# Designing a minibinder against Trichinella PSF2

Our target is the probable DNA replication complex GINS protein PSF2 from Trichinella, or possibly one domain of it: MEIEEAEFLAEKQIIEMLPNFKAPVLNLMTVTVGPFNPGVVTKAPLWLALLLCEQNRCRILPPSWLNVESLTEIRSAERAAPIFTKLPNPCFFEISTIILQKFSIEVPNADAVKALFHDILDIRMAKLDSSISAFFGSGSAHAVVNNLTSFEIIRIRSFLSDSLSRLNTLEMSANVNPFTVASASTSTSSTN

We start from this 64-residue minibinder: NEALYIFEKFIFQFSTEFAEAIENGDVEKAKELKKSMKKKAKEFNKEYKFDKDTLKFFLFLFED

In silico complex, binder last:
């Protein structure tokens, strides 16, 4: 459910593409697109660009931030900051993953971009893990939610669900202190 | 606008299934998916009444 929600949100994000066809301005359900002219850079929702690209009717262009120069700056800022920095798109990780996996030919220095992307992901995941640990230790979660992307929000929900499942499994397989079980099982929001 | 939301969900599912069919080289599946979506677009047009250019574009998008 949450993973599908993150993919759905990412596919609504606007990207640039190069069509090879002509079409007028179109009022699609929740967005207006076009006009499309062959070889003219045009903005479109990612879902439309992906579908057109699969049919060889456009070339997807990487976002302006998906390059060595921008990602190097993002990595440096993220390393220096004690908290989460604001990334250039709320679906930063989903969009980057799609483009680097399926459209790397469109990305100059794709191998270097992939390495920078993974560095940024590793730094963010380490910060996320630290923030989750601090939340369980102190009960303050307000610092964790600032500047999180859709991917990171989904990961937090998944982690909390897995932690609850592991606690429930331990109750079934081990002698459980009634006080600890009662405190843990009353609500996930009351774990601190 | 519930019909629009439902049609949007069909497009997202189609996009996923069509990409898988292309990756697997399953030409017949890809054709059936497009045929199904063309039919759905015509059915939704009966209720929603897409403007002329939008309907034409959806039919173009799902053509063989």
């Amino acid at each position: 459910m949450e993973i599908e929600e993150a993919e759905f949100l990412a596919e609504k994000q606007i990207i640039e593409m190069l069509p090879n066809f002509k079409a007028p301005v179109l009022n699609l359900m929740t967005v207006t697109v076009g006009p499309f002219n062959p070889g003219v850079v045009t903005k479109a929702p990612l879902w439309l660009a992906l579908l057109l690209c699969e049919q060889n009717r456009c070339r997807i262009l990487p976002p302006s931030w998906l390059n060595v120069e921008s990602l190097t700056e993002i990595r440096s800022a993220e390393r220096a900051a004690p908290i989460f920095t604001k990334l250039p798109n709320p679906c930063f990780f989903e969009i980057s993953t799609i483009i680097l996996q399926k459209f790397s030919i469109e990305v100059p220095n794709a191998d270097a971009v992939k390495a920078l992307f993974h560095d940024i992901l590793d730094i963010r995941m380490a910060k996320l893990d630290s923030s989750i640990s601090a939340f369980f230790g102190s009960g303050s979660a307000h610092a964790v939610v600032n500047n999180l992307t859709s991917f990171e929000i989904i990961r937090i929900r998944s982690f909390l669900s897995d932690s609850l499942s592991r606690l429930n499994t331990l109750e079934m397989s081990a002698n459980v202190n009634p006080f600890t079980v009662a405190s843990a099982s009353t609500s996930t929001s009351s774990t601190n | 606008n519930e019909a629009l939301y439902i049609f949007e969900k069909f497009i997202f599912q189609f996009s996923t299934e069509f990409a898988e069919a292309i990756e697997n080289g399953d030409v017949e599946k890809a054709k059936e998916l497009k045929k199904s979506m063309k039919k759905k677009a015509k059915e939704f047009n009966k209720e929603y009444k897409f403007d002329k250019d939008t309907l034409k574009f959806f039919l173009f998008l799902f053509e063989d």

On the target, the site combines helical residues, including W47, L48, L51 and Q55, with loops bearing F21, L26 through T30, and R57. The binder meets it mainly with its first and third helices.

All the structures and changes in binding you will see are computed; none is measured. Each round edits the best design so far, which we call the parent sequence.

## The hydrophobic contacts of helices 1 and 3

Round 1 is D53Y/L61N, and it ranks far lower than the parent sequence. In the parent, binder D53 rests against target P24, and binder L61 sits among target L48, L51 and L52. The variant cannot be placed reliably. A polar asparagine would suit those leucines poorly, but we cannot separate the two edits.

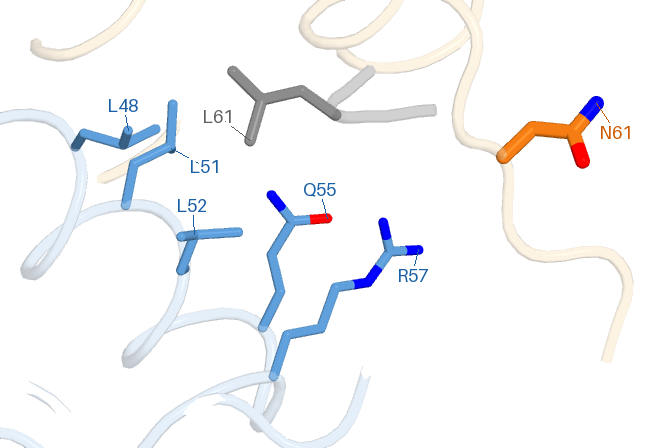
L61N laid onto the parent's pose near target L48, L51, L52, Q55 and R57, with the old side chain gray, the new one orange and target residues blue. In every panel, a dashed line is a polar contact in that particular model; some don't hold up in repeat predictions, and the text doesn't count them.

Round 2, L4W/F7I, underperforms badly in silico. Binder L4 and F7 both lean on target M29 from helix 1, and after the change the model finds no dependable arrangement. Both replacements are hydrophobic, so shape may be the difficulty, at either position or both.

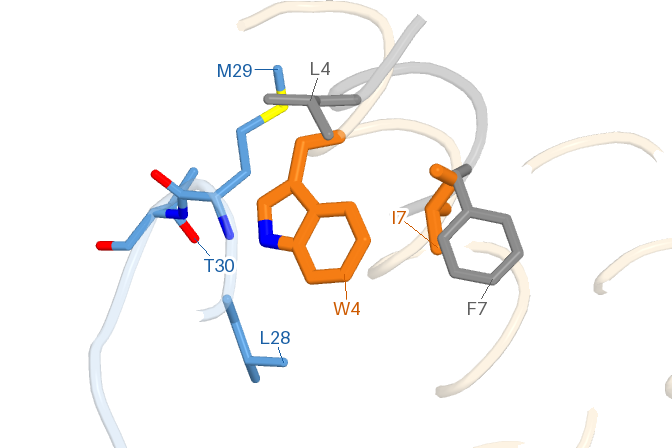
L4W/F7I beside target L28, M29 and T30.

In round 3, L61F on its own is far inferior by the score. Again the binder's position becomes uncertain. Phenylalanine keeps the nonpolar character of binder L61, so I infer that the space among the target's leucines is selective about shape and does not take a rigid ring.

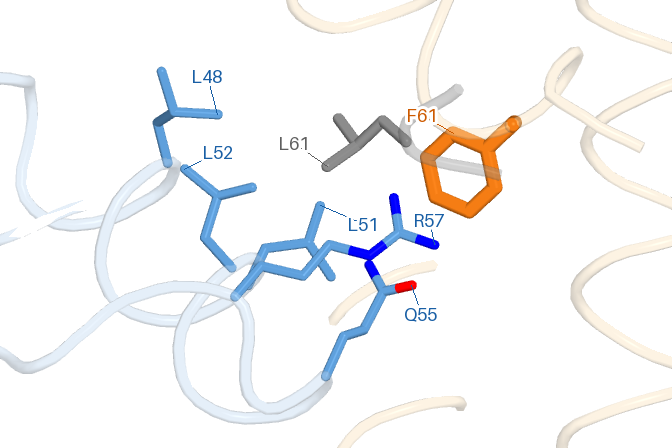
L61F laid onto the parent's pose among target L48, L51, L52, Q55 and R57.

## The polar rim and the target's loops

Round 4 brings A19S, which outperforms the parent sequence in silico and takes its place. The binder's alanine, on helix 1, simply touches target E54; serine hydrogen-bonds to both target E54 and K102. A small hydroxyl plausibly suits these charged neighbors, enough to outweigh a lost backbone hydrogen bond from binder F60 to target R57.

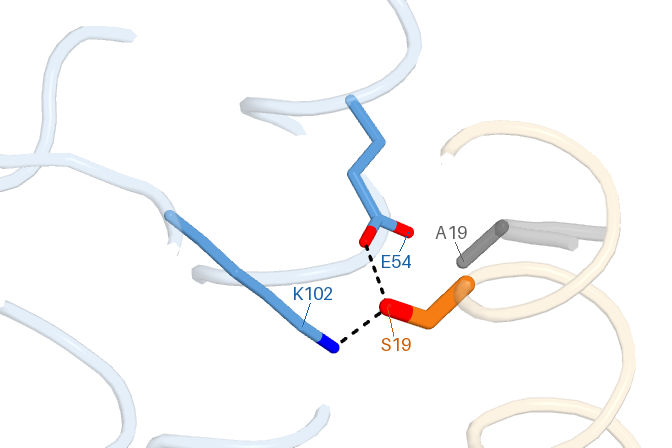
A19S with target E54 and K102.

With F60L, round 5 ranks lower. The ring of binder F60 lies against target F21 and R57, whereas leucine only grazes R57. Binder L61 also loses target L48, though binder D51 gains a hydrogen bond to target N27. The smaller side chain probably leaves too much of this surface uncovered.

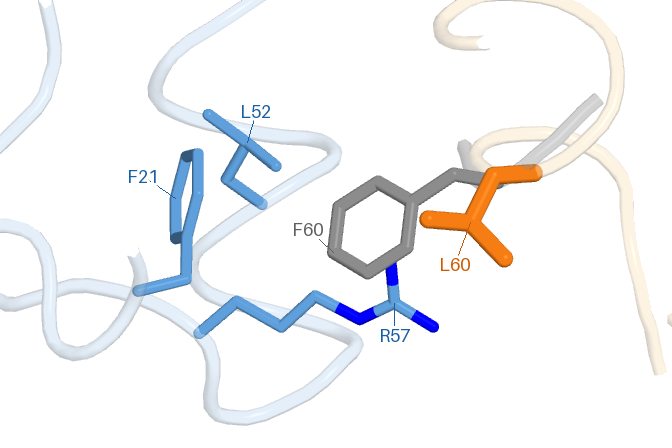
F60L near target F21, L52 and R57.

T54I, in round 6, is inferior by the score. Binder T54, on helix 3, hydrogen-bonds to the backbone of target N27. Isoleucine has no hydroxyl and merely brushes target L26, N27 and L28. Helix 1 rearranges too: binder F7 and I11 lose target M29, and binder E8 loses its salt bridge to target K12, despite new contacts nearby.

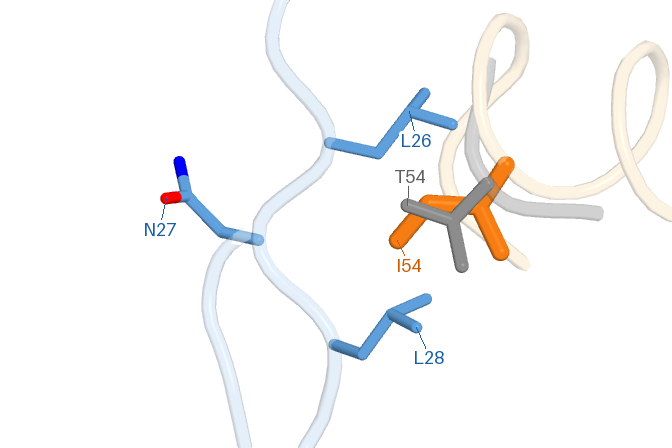
T54I alongside target L26, N27 and L28.

## Around target M29 and W47

Round 7 tries F7Y and ranks far lower. The tyrosine still touches target M29, but binder E8 and I11 no longer do; E8 moves to target T30, and binder F50 reaches M29. The added hydroxyl may disturb the fit around the methionine, though these contacts hardly explain so large a drop.

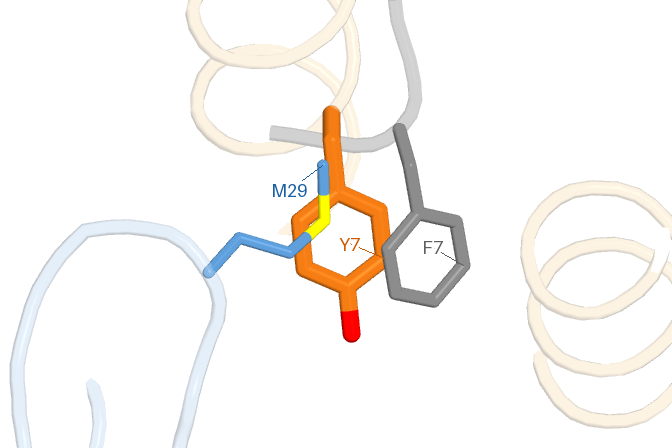
F7Y against target M29.

The pair L4Y/E63L, round 8, is far inferior by the score. In the parent, binder L4 contacts target M29, while binder E63, in the terminal loop, just skims target Q55. No trustworthy complex emerges for the variant, so the cause could be the new ring, the lost charge or both.

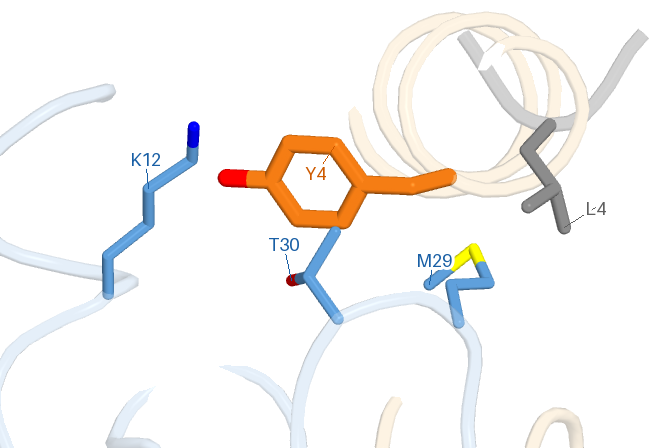
L4Y laid onto the parent's pose near target K12, M29 and T30.

Round 9, F12L, ranks higher and becomes the parent sequence. Binder F12 touches target F8, K12 and W47; leucine keeps the aromatic partners and lets go of the lysine. Meanwhile binder E8 gains a hydrogen bond to target T30, binder F18 reaches target L51, and binder F58 reaches target M29. A compact side chain may let the whole binder settle better.

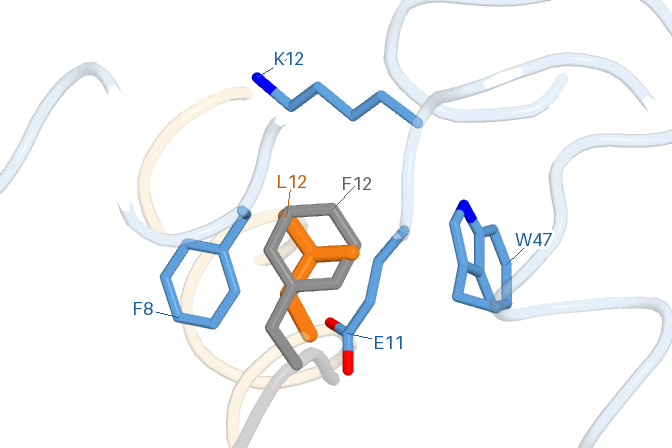
F12L with target F8, E11, K12 and W47.

L4M, in round 10, is about level by the score, so the parent sequence stays. Methionine contacts target M29 just as the binder's leucine does. Either aliphatic side chain seems adequate here.

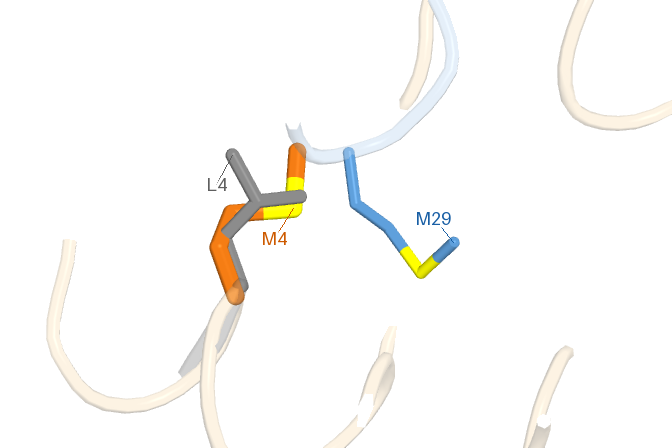
L4M beside target M29.

## Helix 3 along the loops

In round 11, F57M/F60Y underperforms severely in silico. Binder F57 nestles against target F21, L26 and L48, and binder F60 against target F21 and R57. With one ring removed and a hydroxyl added to the other, the docking becomes unreliable. We cannot tell which edit matters more.

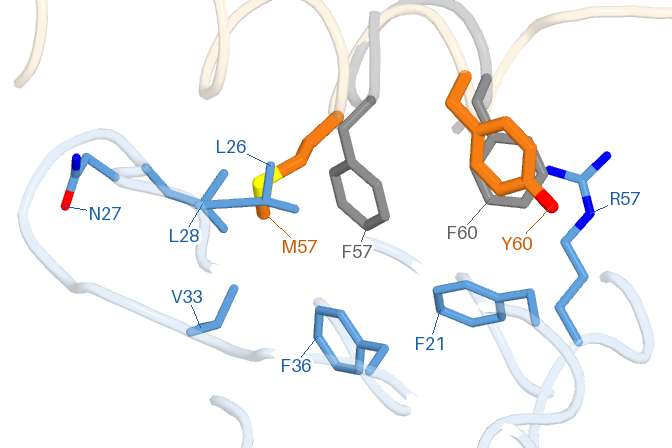
F57M/F60Y laid onto the parent's pose near target F21, L26, N27, L28, V33, F36 and R57.

Round 12 applies T54I to the current parent sequence, and it ranks far lower. Here binder T54 has only glancing contact with target L26 through L28, and isoleucine with L26 and N27, so a lost hydrogen bond cannot be the whole story. As before, binder F7 and I11 leave target M29, and binder E8 loses its salt bridge. Perhaps the extra bulk shifts the binder.

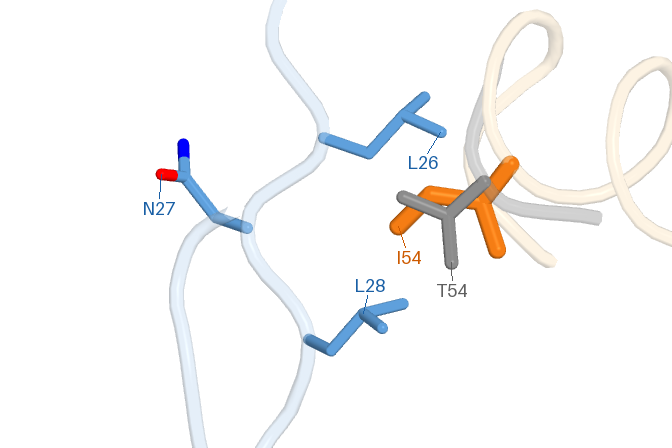
T54I next to target L26, N27 and L28.

## The middle of helix 1 and the charged flanks

Round 13 is L12M, which underperforms in silico. Methionine touches the same target F8 and W47 as the binder's leucine, and binder S19 regains a hydrogen bond to target K102. The contacts do not explain the decline; leucine's compact, branched shape may simply fit better.

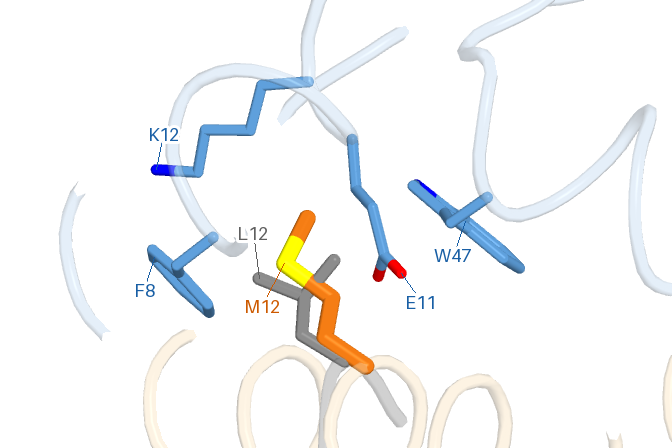
L12M with target F8, E11, K12 and W47.

I11L is inferior by the score in round 14. Both isomers bridge target M29 and W47, and binder S19 again picks up target K102. The contacts offer no clear reason, though moving the branch point could alter the fit.

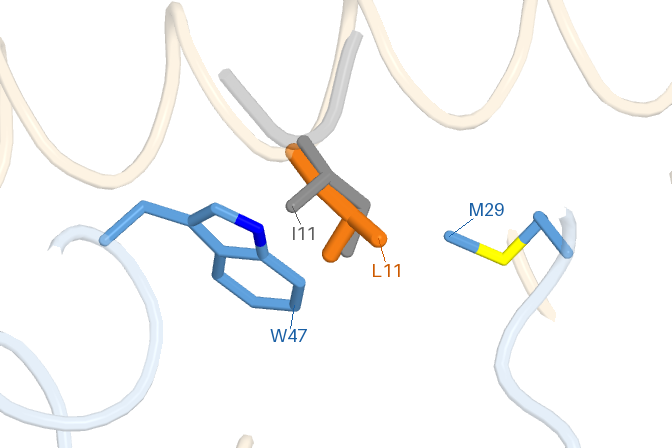
I11L with target M29 and W47.

For K34Y/E63Y, round 15, the design ranks far lower. Binder K34, on helix 2, hydrogen-bonds to target Q55, and binder E63 forms a salt bridge with target R57 in this parent. With tyrosines there, the model cannot settle on a placement. Losing these polar partnerships is a plausible cause, but neither edit is isolated.

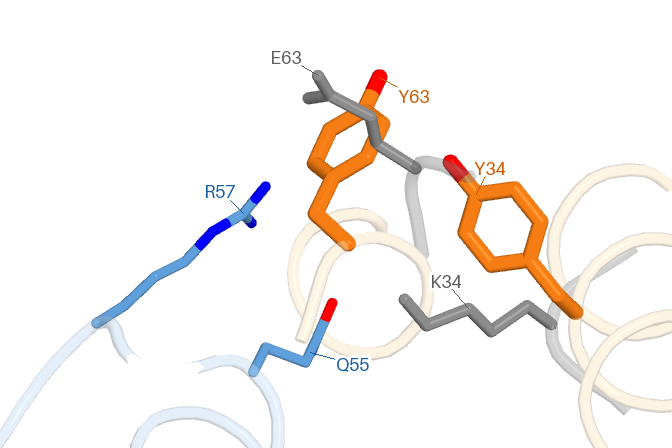
K34Y/E63Y laid onto the parent's pose near target Q55 and R57.

Round 16, E8M, underperforms by a wide margin in silico. Binder E8 makes a salt bridge to target K12 and a hydrogen bond to target T30. Methionine makes neither, lying against target M29 and W47 instead, while binder F7, I11 and F58 all lose M29. The glutamate probably helps hold the neighboring hydrophobic contacts in register.

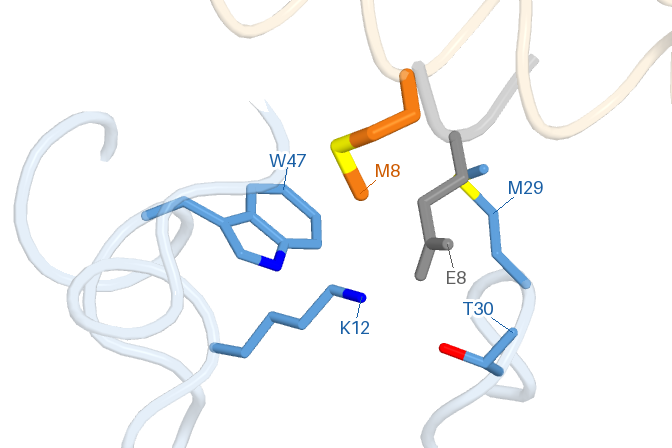
E8M among target K12, M29, T30 and W47.

In round 17, I11M/D51E is superior by the score, and both edits enter the parent sequence. Binder M11 still spans target M29 and W47. In the loop before helix 3, binder D51 scarcely reaches target N27, but the longer glutamate rests against it and forms a hydrogen bond. Binder S15 also bonds to the backbone of target W47, and binder T54 meets target L28, though binder L61 loses target L51. Longer reach may help, but the credit belongs to the pair.

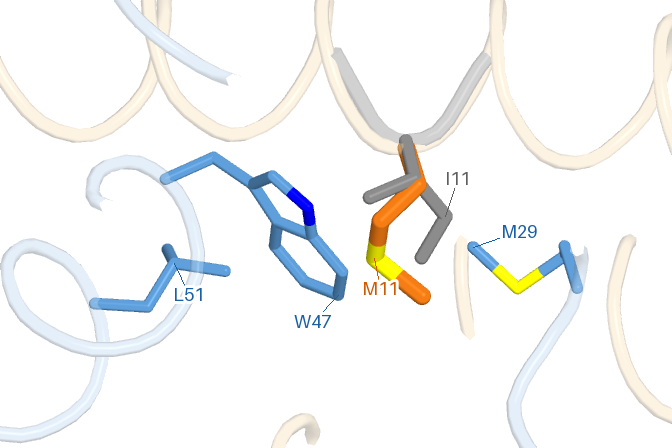
I11M with target M29, W47 and L51.

Round 18 combines L4M/F60W and ranks far lower. Binder position 4 trades target M29 for L28, while the tryptophan keeps target F21 and R57. Binder M11 loses target M29, and binder K9 loses a salt bridge to target E4. Because L4M was neutral earlier, the bulky tryptophan is the likelier cause, although the parent has since changed.

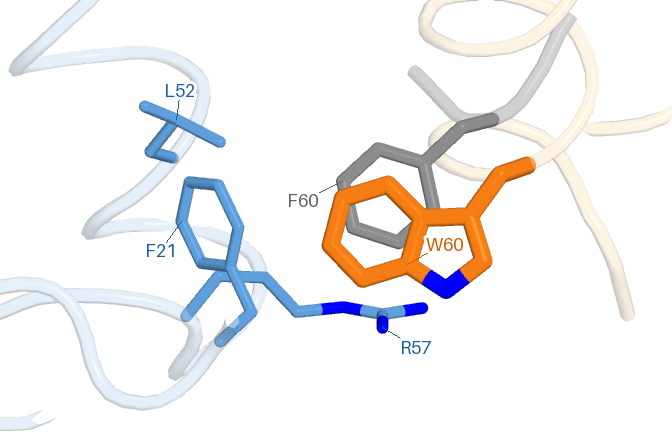
F60W near target F21, L52 and R57.

## The interface as a whole

The best design is the one from round 17, carrying I11M/F12L/A19S/D51E. It ranks far higher than the start, with a confidently predicted interface: NEALYIFEKFMLQFSTEFSEAIENGDVEKAKELKKSMKKKAKEFNKEYKFEKDTLKFFLFLFED

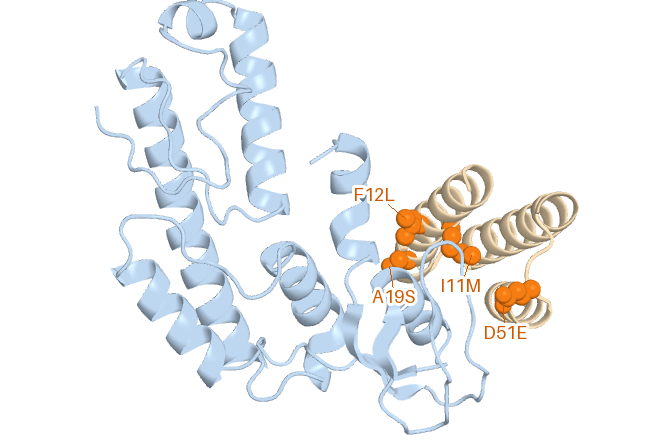
The final complex, with the target pale blue, the binder pale orange and the side chains that differ from the start as orange spheres.

So what does this target want? The predictions favor closely fitted hydrophobic side chains. On binder helix 1, that means leucine or methionine at position 4 and phenylalanine at 7 against target M29, and leucine at 12 against target F8 and W47. On helix 3, they favor keeping the phenylalanines at 57 and 60 by target F21, threonine at 54, and leucine at 61 among the target's leucines.

Around that core, they favor polar partners: binder E8 for target K12 and T30, binder S19 for target E54 and K102, and binder E51 for target N27, tested only together with binder M11. Binder K34 and E63 appear worth keeping for target Q55 and R57, on evidence from combined edits.

Finally, the predictions argue against introducing larger rings at the binder's aliphatic or phenylalanine contacts, and against making binder positions 8 or 54 hydrophobic. Even a swap of isomers can lower predicted binding here, so match the shape as well as the chemistry.